Reading a minibinder interface, change by change

Our target is the proteinase inhibitor I42 chagasin domain-containing protein from Mycobacteriaceae: MNRRMLIAVIATALVLPGCSHTGPPPRQTVTVAVSYDDLLTHKTVTRQASLRVGDALTVSLGANPSTGYQWDSQAQISNGAVLTQTGHRTVAPDDGRPGASGSQEWTFEAMAPGTAAITTSYGQPWPGGQKQAWTFTAQVTVG

We start from this 81-residue minibinder: GEELKKFVKEKVEERMEKLKGKENYRPAYFFNPEELIFFFFLQYEEKEYSLYVVAESEEEFRKKFKEVMEKLEKIIEEILQ

Every structure and every effect of a sequence change here is inferred from computer prediction rather than measured.

The binder lays three strands against the target. Its Phe30, Ile37, Phe39, Tyr52 and Val54 gather around Trp126, on a target loop. Other binder residues reach the target's Pro65 and Thr67, in a helical stretch, and His88 and Thr90, on a strand. We build each design on the current lead, the best so far, and carry its changes forward only if it does better.

True or false: I37Y/E48L would favor predicted binding. The binder's Ile37 rests on target Trp126, and its Glu48 hydrogen-bonds to target His88. False; it strongly disfavors it. No reliable binding arrangement emerges. Tyrosine may crowd the tryptophan, and leucine cannot make the hydrogen bond, but we cannot divide the blame.

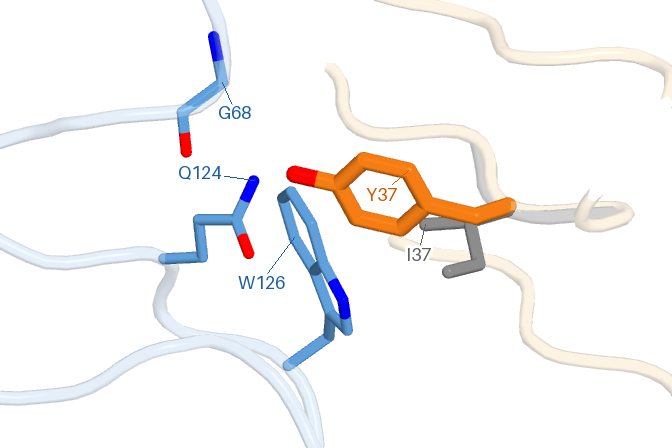
I37Y is overlaid on the earlier pose near Gly68, Gln124 and Trp126, with the old side chain gray, the new one orange and target residues blue. Dashes in these pictures mark polar contacts in a single prediction; a bond that most other predictions lack is treated as absent in the text.

Could F30Y/Y52G give the binder a tighter hold? Its Phe30 touches target Thr67, Gly68 and Trp126, and its Tyr52 covers Trp126 and Pro127. No, the predicted hold is far looser, and the binder's placement becomes uncertain. Glycine removes an entire ring from beside the target loop, plausibly the larger cost.

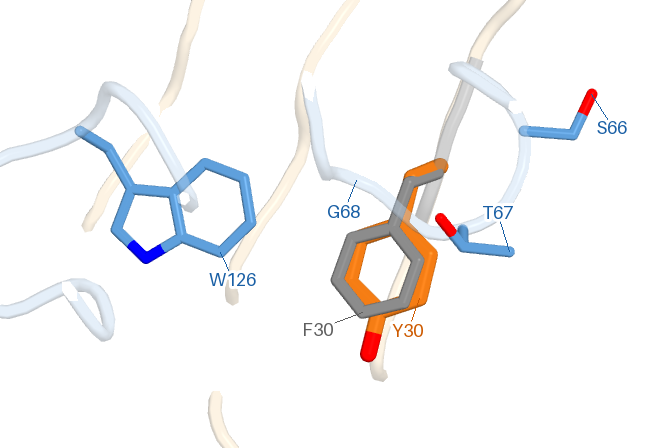
F30Y is overlaid on the earlier pose beside target Thr67, Gly68 and Trp126.

What's the binding verdict on Y29E/I37E/F39Y? The binder's Tyr29 grazes target Ser66, Ile37 meets Trp126, and Phe39 lies against Gln70, Pro125 and Trp126. Unfavorable: much weaker predicted binding. We have no trustworthy new contacts, though burying a charged glutamate beside tryptophan would probably be costly.

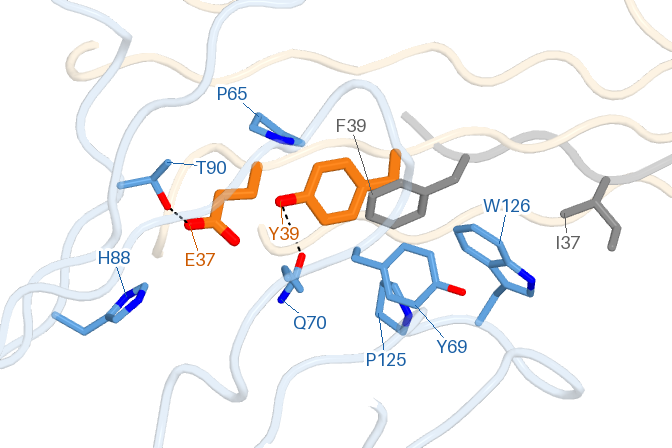
F39Y and I37E appear with target residues including Gln70, Pro125 and Trp126.

True or false: R26H/V54A would favor binding in the prediction. The binder's Arg26 leans on target Ala92, and its Val54 on Trp126. False; it disfavors binding, leaving the complex poorly defined. Alanine may be too short to cover the tryptophan as valine does.

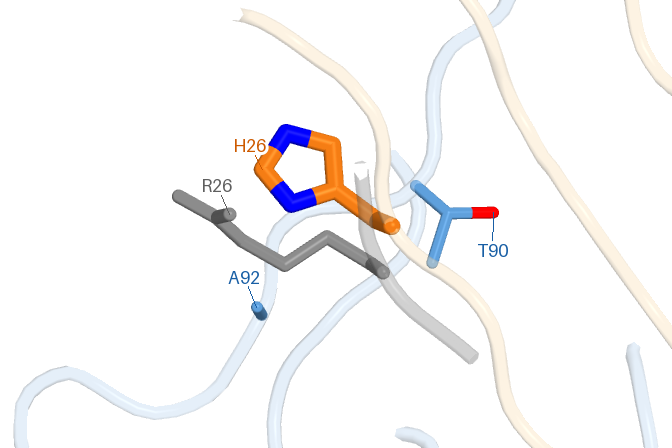
R26H is shown near target Thr90 and Ala92.

Could F39V/F41L tighten the hold? These neighbors on the binder's second strand contact target Gln70, Pro125 and Trp126 through Phe39, and Thr90 through Phe41. No, the modelled hold is much looser, with no settled docking position. Shrinking both rings probably sacrifices too much packing surface.

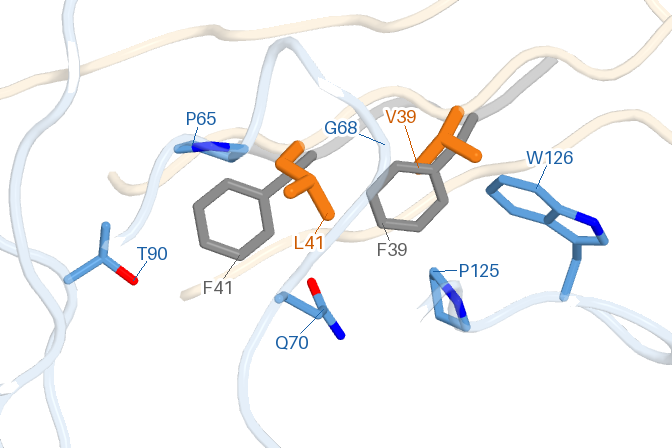
F39V and F41L appear with target Pro65, Gln70, Thr90, Pro125 and Trp126.

What's the verdict on I37V/F39L/E48L? The binder's Ile37 and Phe39 both touch target Trp126, while Glu48 bonds to His88. Indifferent: no real difference in predicted binding. The binder sits differently, however. Val37 now meets target Thr90, Leu39 meets Pro65, Gln70 and Pro125, and Leu48 has no lasting partner. The new packing may offset what is lost.

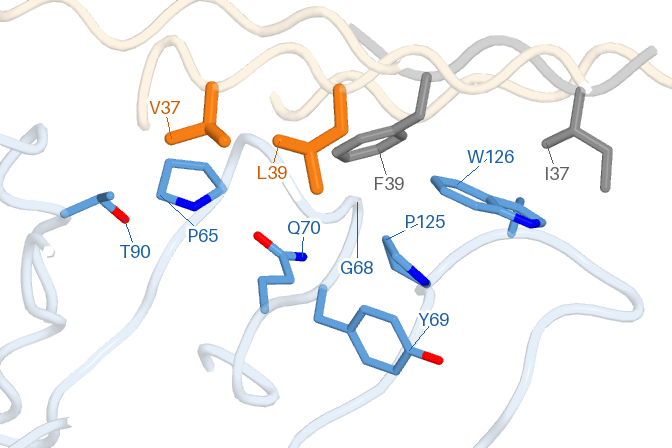
F39L and I37V appear with target Pro65, Gln70, Thr90, Pro125 and Trp126.

True or false: Y29R/F41I/V54A would favor predicted binding. The binder's Tyr29 brushes target Ser66, Phe41 presses on Thr90, and Val54 on Trp126. False, by a wide margin, and no dependable complex is found. Positions 41 and 54 have each been trimmed in an earlier setback, which suggests their bulk matters.

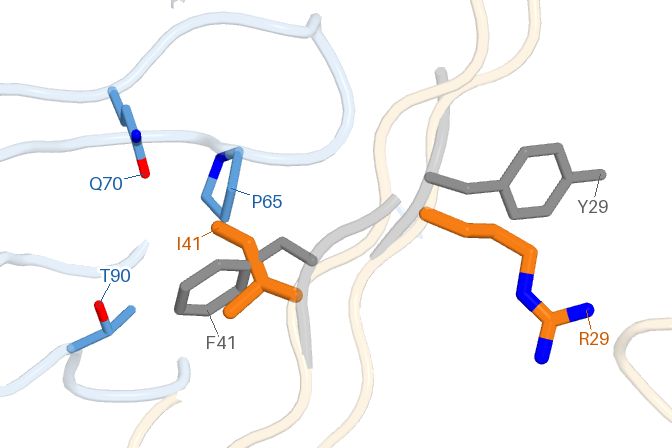
F41I and Y29R are shown with target Pro65, Gln70 and Thr90.

Could I37L/E48F/S50L give a firmer grip? The binder's Ile37 touches target Trp126 and Glu48 bonds to His88, while Ser50 has no consistent contact. No, the predicted grip is far looser. The placement is too uncertain to show why, but simply making the third strand greasier does not seem enough.

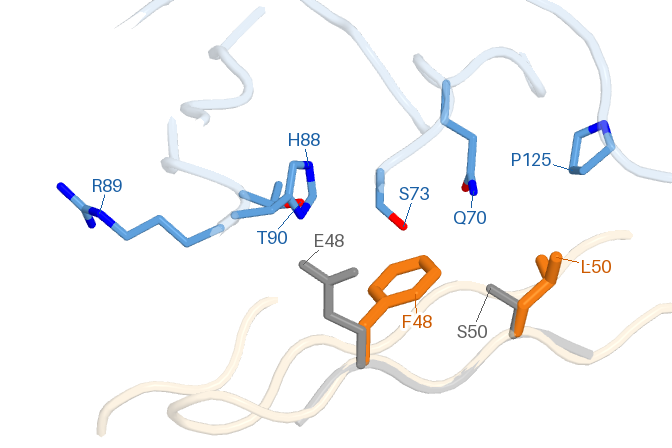
E48F and S50L are overlaid on the earlier pose near target Gln70, His88 and Thr90.

What's the verdict on R26E/A28K/F39Y? The binder's Arg26 meets target Ala92, Ala28 sits against Pro65, and Phe39 spans Gln70, Pro125 and Trp126. Unfavorable: much weaker computed binding, without a convincing arrangement. One suspect is the long, charged lysine, placed where only a methyl group faced the proline.

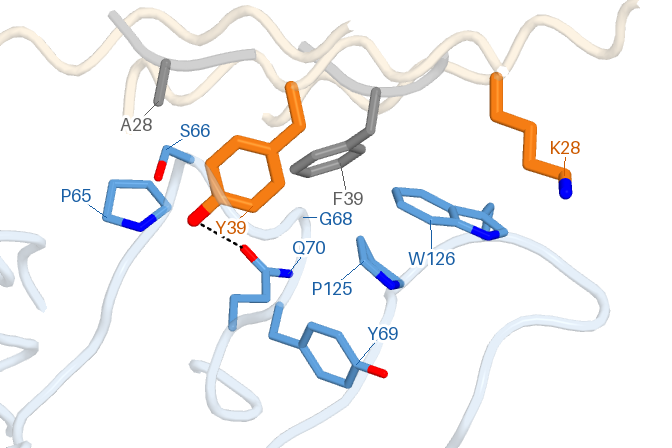
F39Y and A28K appear with target Pro65, Gln70, Pro125 and Trp126.

True or false: A28G/F39L/E48K would favor predicted binding. Here we alter the binder's contacts with target Pro65, with the patch around Trp126, and with His88, respectively. False; it disfavors it. The binder shifts: Gly28 just skims target Trp126, Leu39 again meets Pro65, Gln70 and Pro125, and Lys48 finds no stable partner. Losing alanine's packing and glutamate's hydrogen bond may both contribute.

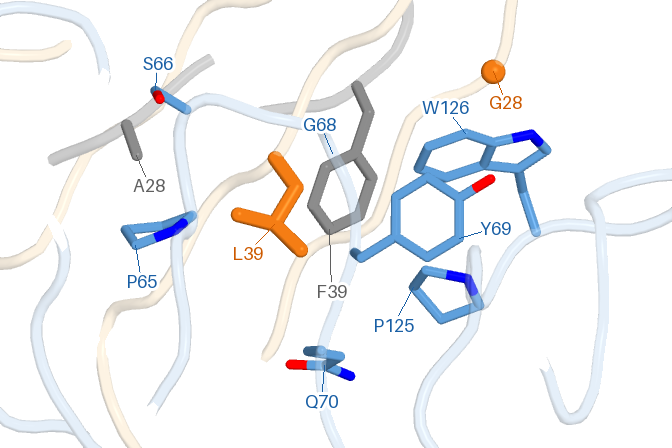
F39L and A28G appear with target Pro65, Gln70, Pro125 and Trp126.

Could F30Y/F39H/S50N give a tighter hold? The binder's Phe30 touches target Thr67, Gly68 and Trp126, Phe39 touches Gln70, Pro125 and Trp126, and Ser50 is unengaged. Yes, the predicted hold is tighter, and this becomes the current lead. Tyr30 keeps the old contacts, His39 retains Pro125 and Trp126, and Asn50 hydrogen-bonds to target Gln70. The binder's Arg26 also settles against Thr90. Gln70 trades a nonpolar neighbor for a polar partner, a plausible benefit, though the changes share the credit.

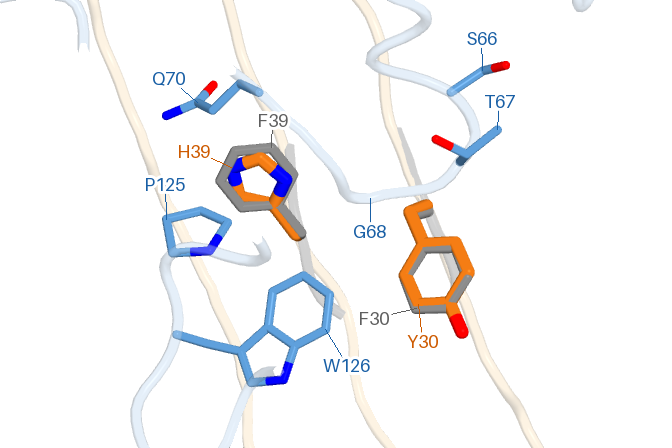
F30Y and F39H appear with target Thr67, Gly68, Gln70, Pro125 and Trp126.

What's the verdict on N24V/A28L/E46V? The binder's Asn24 and Glu46 lie in loops without regular target contact, and Ala28 rests on target Pro65. Unfavorable: weaker predicted binding. None of the new side chains engages the target. The binder's Tyr25 gains Thr90 and Val91, but Arg26 loses its packing on Thr90 and Gln43 loses a hydrogen bond there. Leucine may fit alanine's space poorly and nudge the strand aside.

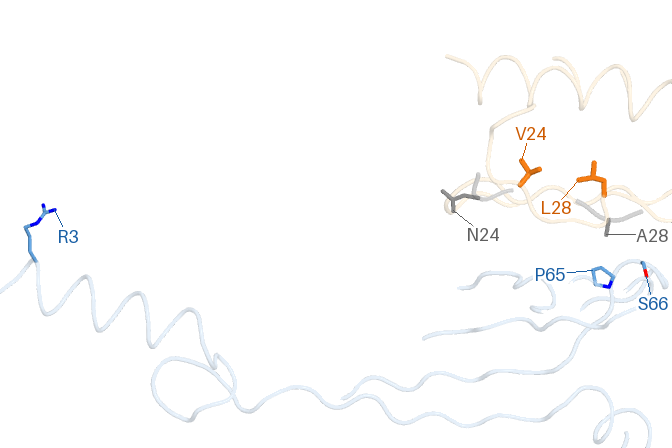
A28L and N24V are shown with target Arg3, Pro65 and Ser66.

True or false: relative to the current lead, Y30F/N50Q would favor predicted binding. The binder's Tyr30 lies on target Thr67, Gly68 and Trp126, and Asn50 bonds to Gln70. False; it disfavors it. Yet Phe30 keeps those neighbors and adds Ser66, and Gln50 still bonds to Gln70. The contacts do not explain the loss; the hydroxyl, the shorter amide side chain, or both may matter.

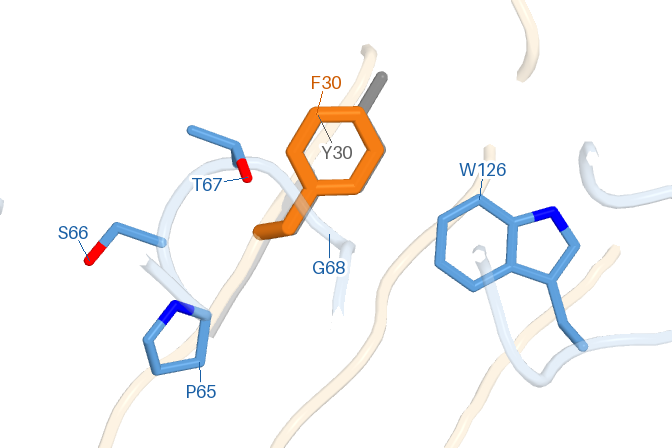
Y30F is shown beside target Ser66, Thr67, Gly68 and Trp126.

Could R26I/I37V strengthen the hold? The binder's Arg26 touches target Thr90, hydrogen-bonds to its backbone and lies near Arg89, while Ile37 meets Trp126. Yes, the predicted hold is far tighter, and both changes join the current lead. Ile26 lies along target Thr90, Val91 and Ala92, Val37 keeps Trp126, and Phe41 gains Pro65. The binder's Gln43 gives up contact with Arg89 and a hydrogen bond to Thr90, though its bond to that residue's backbone remains. Replacing repulsion between arginines with nonpolar packing is a likely reason, but valine may contribute too.

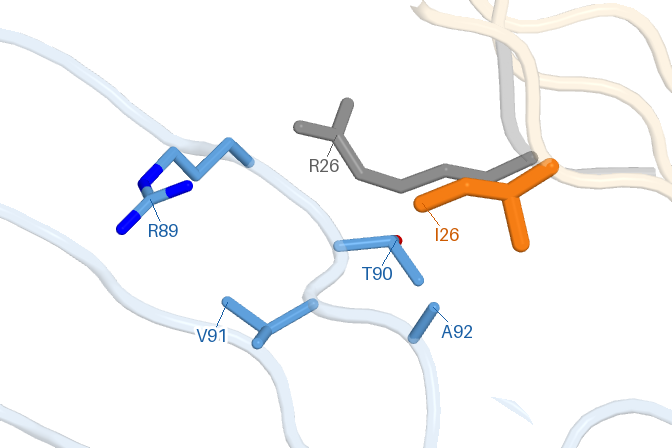
R26I is shown with target Arg89, Thr90, Val91 and Ala92.

What's the verdict on P27W/E35P? Neither Pro27, on the binder's first strand, nor Glu35, in a loop, consistently touches the target. Indifferent: predicted binding is about the same, so the current lead stays. The binder's Tyr30 picks up target Ser66 and Gln43 picks up Arg89, but the new residues remain unengaged, probably explaining the lack of effect.

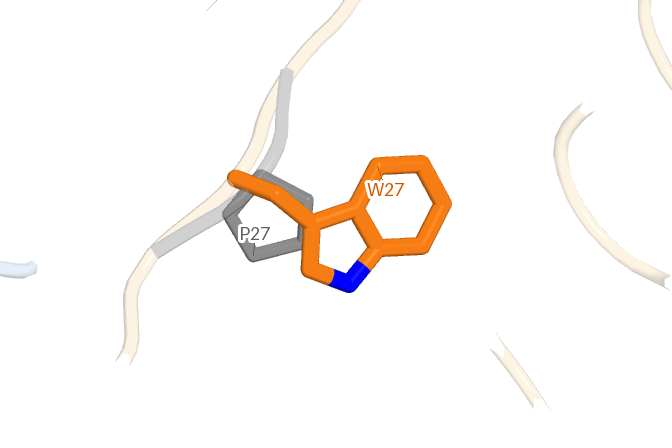
P27W is shown with no target residue near enough to draw.

True or false: I26M/A28V/N50D would favor modelled binding. The binder's Ile26 covers target Thr90 through Ala92, Ala28 meets Pro65, and Asn50 bonds to Gln70. False; it disfavors it. Met26 misses Val91, Val28 adds Ser66, and Asp50 keeps the hydrogen bond, while the binder's Phe41 loses Pro65. Methionine may follow the target strand less snugly, and valine may hold the proline away from Phe41.

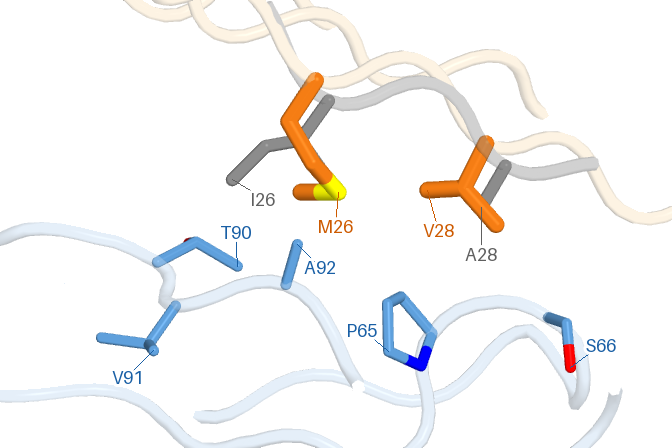
I26M and A28V appear with target Pro65, Ser66, Thr90, Val91 and Ala92.

Could H39V/Q43N give a tighter hold? The binder's His39 rests on target Pro125 and Trp126, and Gln43 touches Thr90 and bonds to its backbone. No, the expected hold is looser. Val39 reaches only Trp126, and Asn43 still touches and bonds to Thr90, but no longer through the target backbone. The binder's Phe41 leaves Thr90 for Gly68 and Gln70. The shorter side chains may lack the necessary reach.

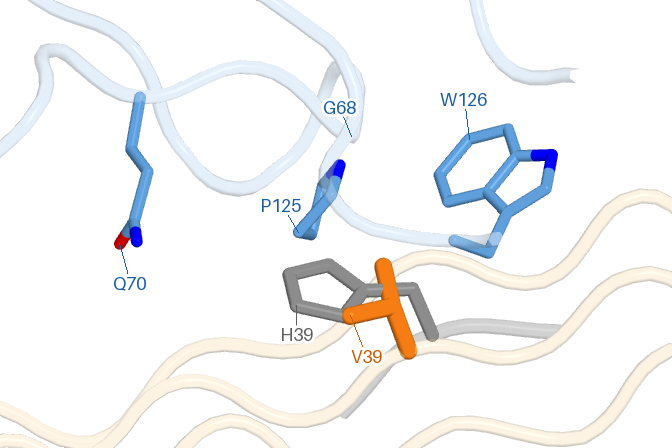
H39V is shown with target Gly68, Gln70, Pro125 and Trp126.

What's the verdict on F41L/Y52H? The binder's Phe41 bridges target Pro65 and Thr90, and Tyr52 covers Trp126 and Pro127. Unfavorable: much weaker predicted binding. Leu41 keeps only Pro65, His52 retains tyrosine's neighbors, and the binder's Glu48 loses its bond to target His88. Leucine seems too small to bridge the gap, and histidine may cover the loop less well.

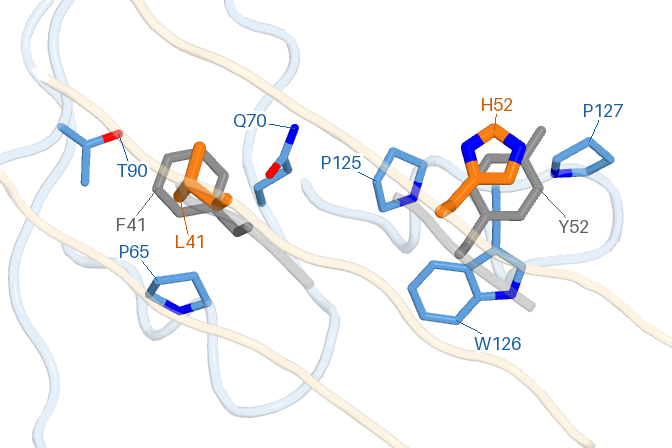
F41L and Y52H appear with target Pro65, Thr90, Trp126 and Pro127.

The best design overall carries R26I/F30Y/I37V/F39H/S50N, has a confidently modelled interface, and is predicted to bind far better than the start: GEELKKFVKEKVEERMEKLKGKENYIPAYYFNPEELVFHFFLQYEEKEYNLYVVAESEEEFRKKFKEVMEKLEKIIEEILQ

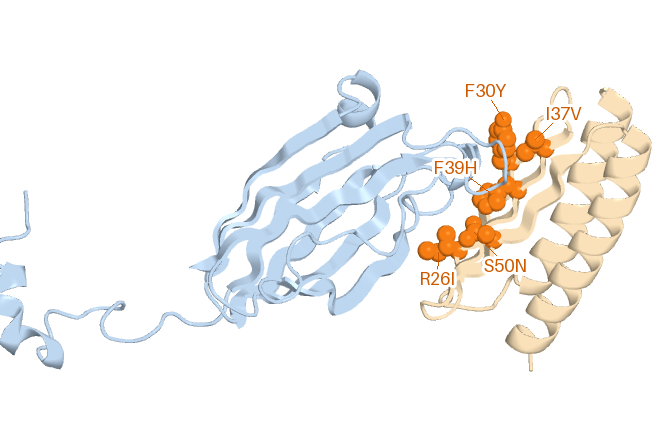
The final complex shows the target in pale blue and the binder in pale orange, with side chains that differ from the start as orange spheres.

So what does this target want? The predictions favor enclosing its Trp126 with rings and compact nonpolar groups: the binder's Tyr30, Val37, His39, Tyr52 and Val54. Along target Thr90 to Ala92 they favor a branched, uncharged Ile26, and at target Pro65 a small Ala28 alongside Phe41, whose ring also reaches Thr90. Polar partners complete the interface, with binder Asn50 bonding to target Gln70, Gln43 to the Thr90 backbone, and Glu48 to His88, although one repositioned design manages without that last bond.

The predictions argue against a positive charge near target Arg89, against replacing the binder's Ala28, against tyrosine or a charge at position 37, against tyrosine or valine at 39, and against shrinking 41, 52 or 54. Because every design combines changes, each of these single-position preferences remains an inference.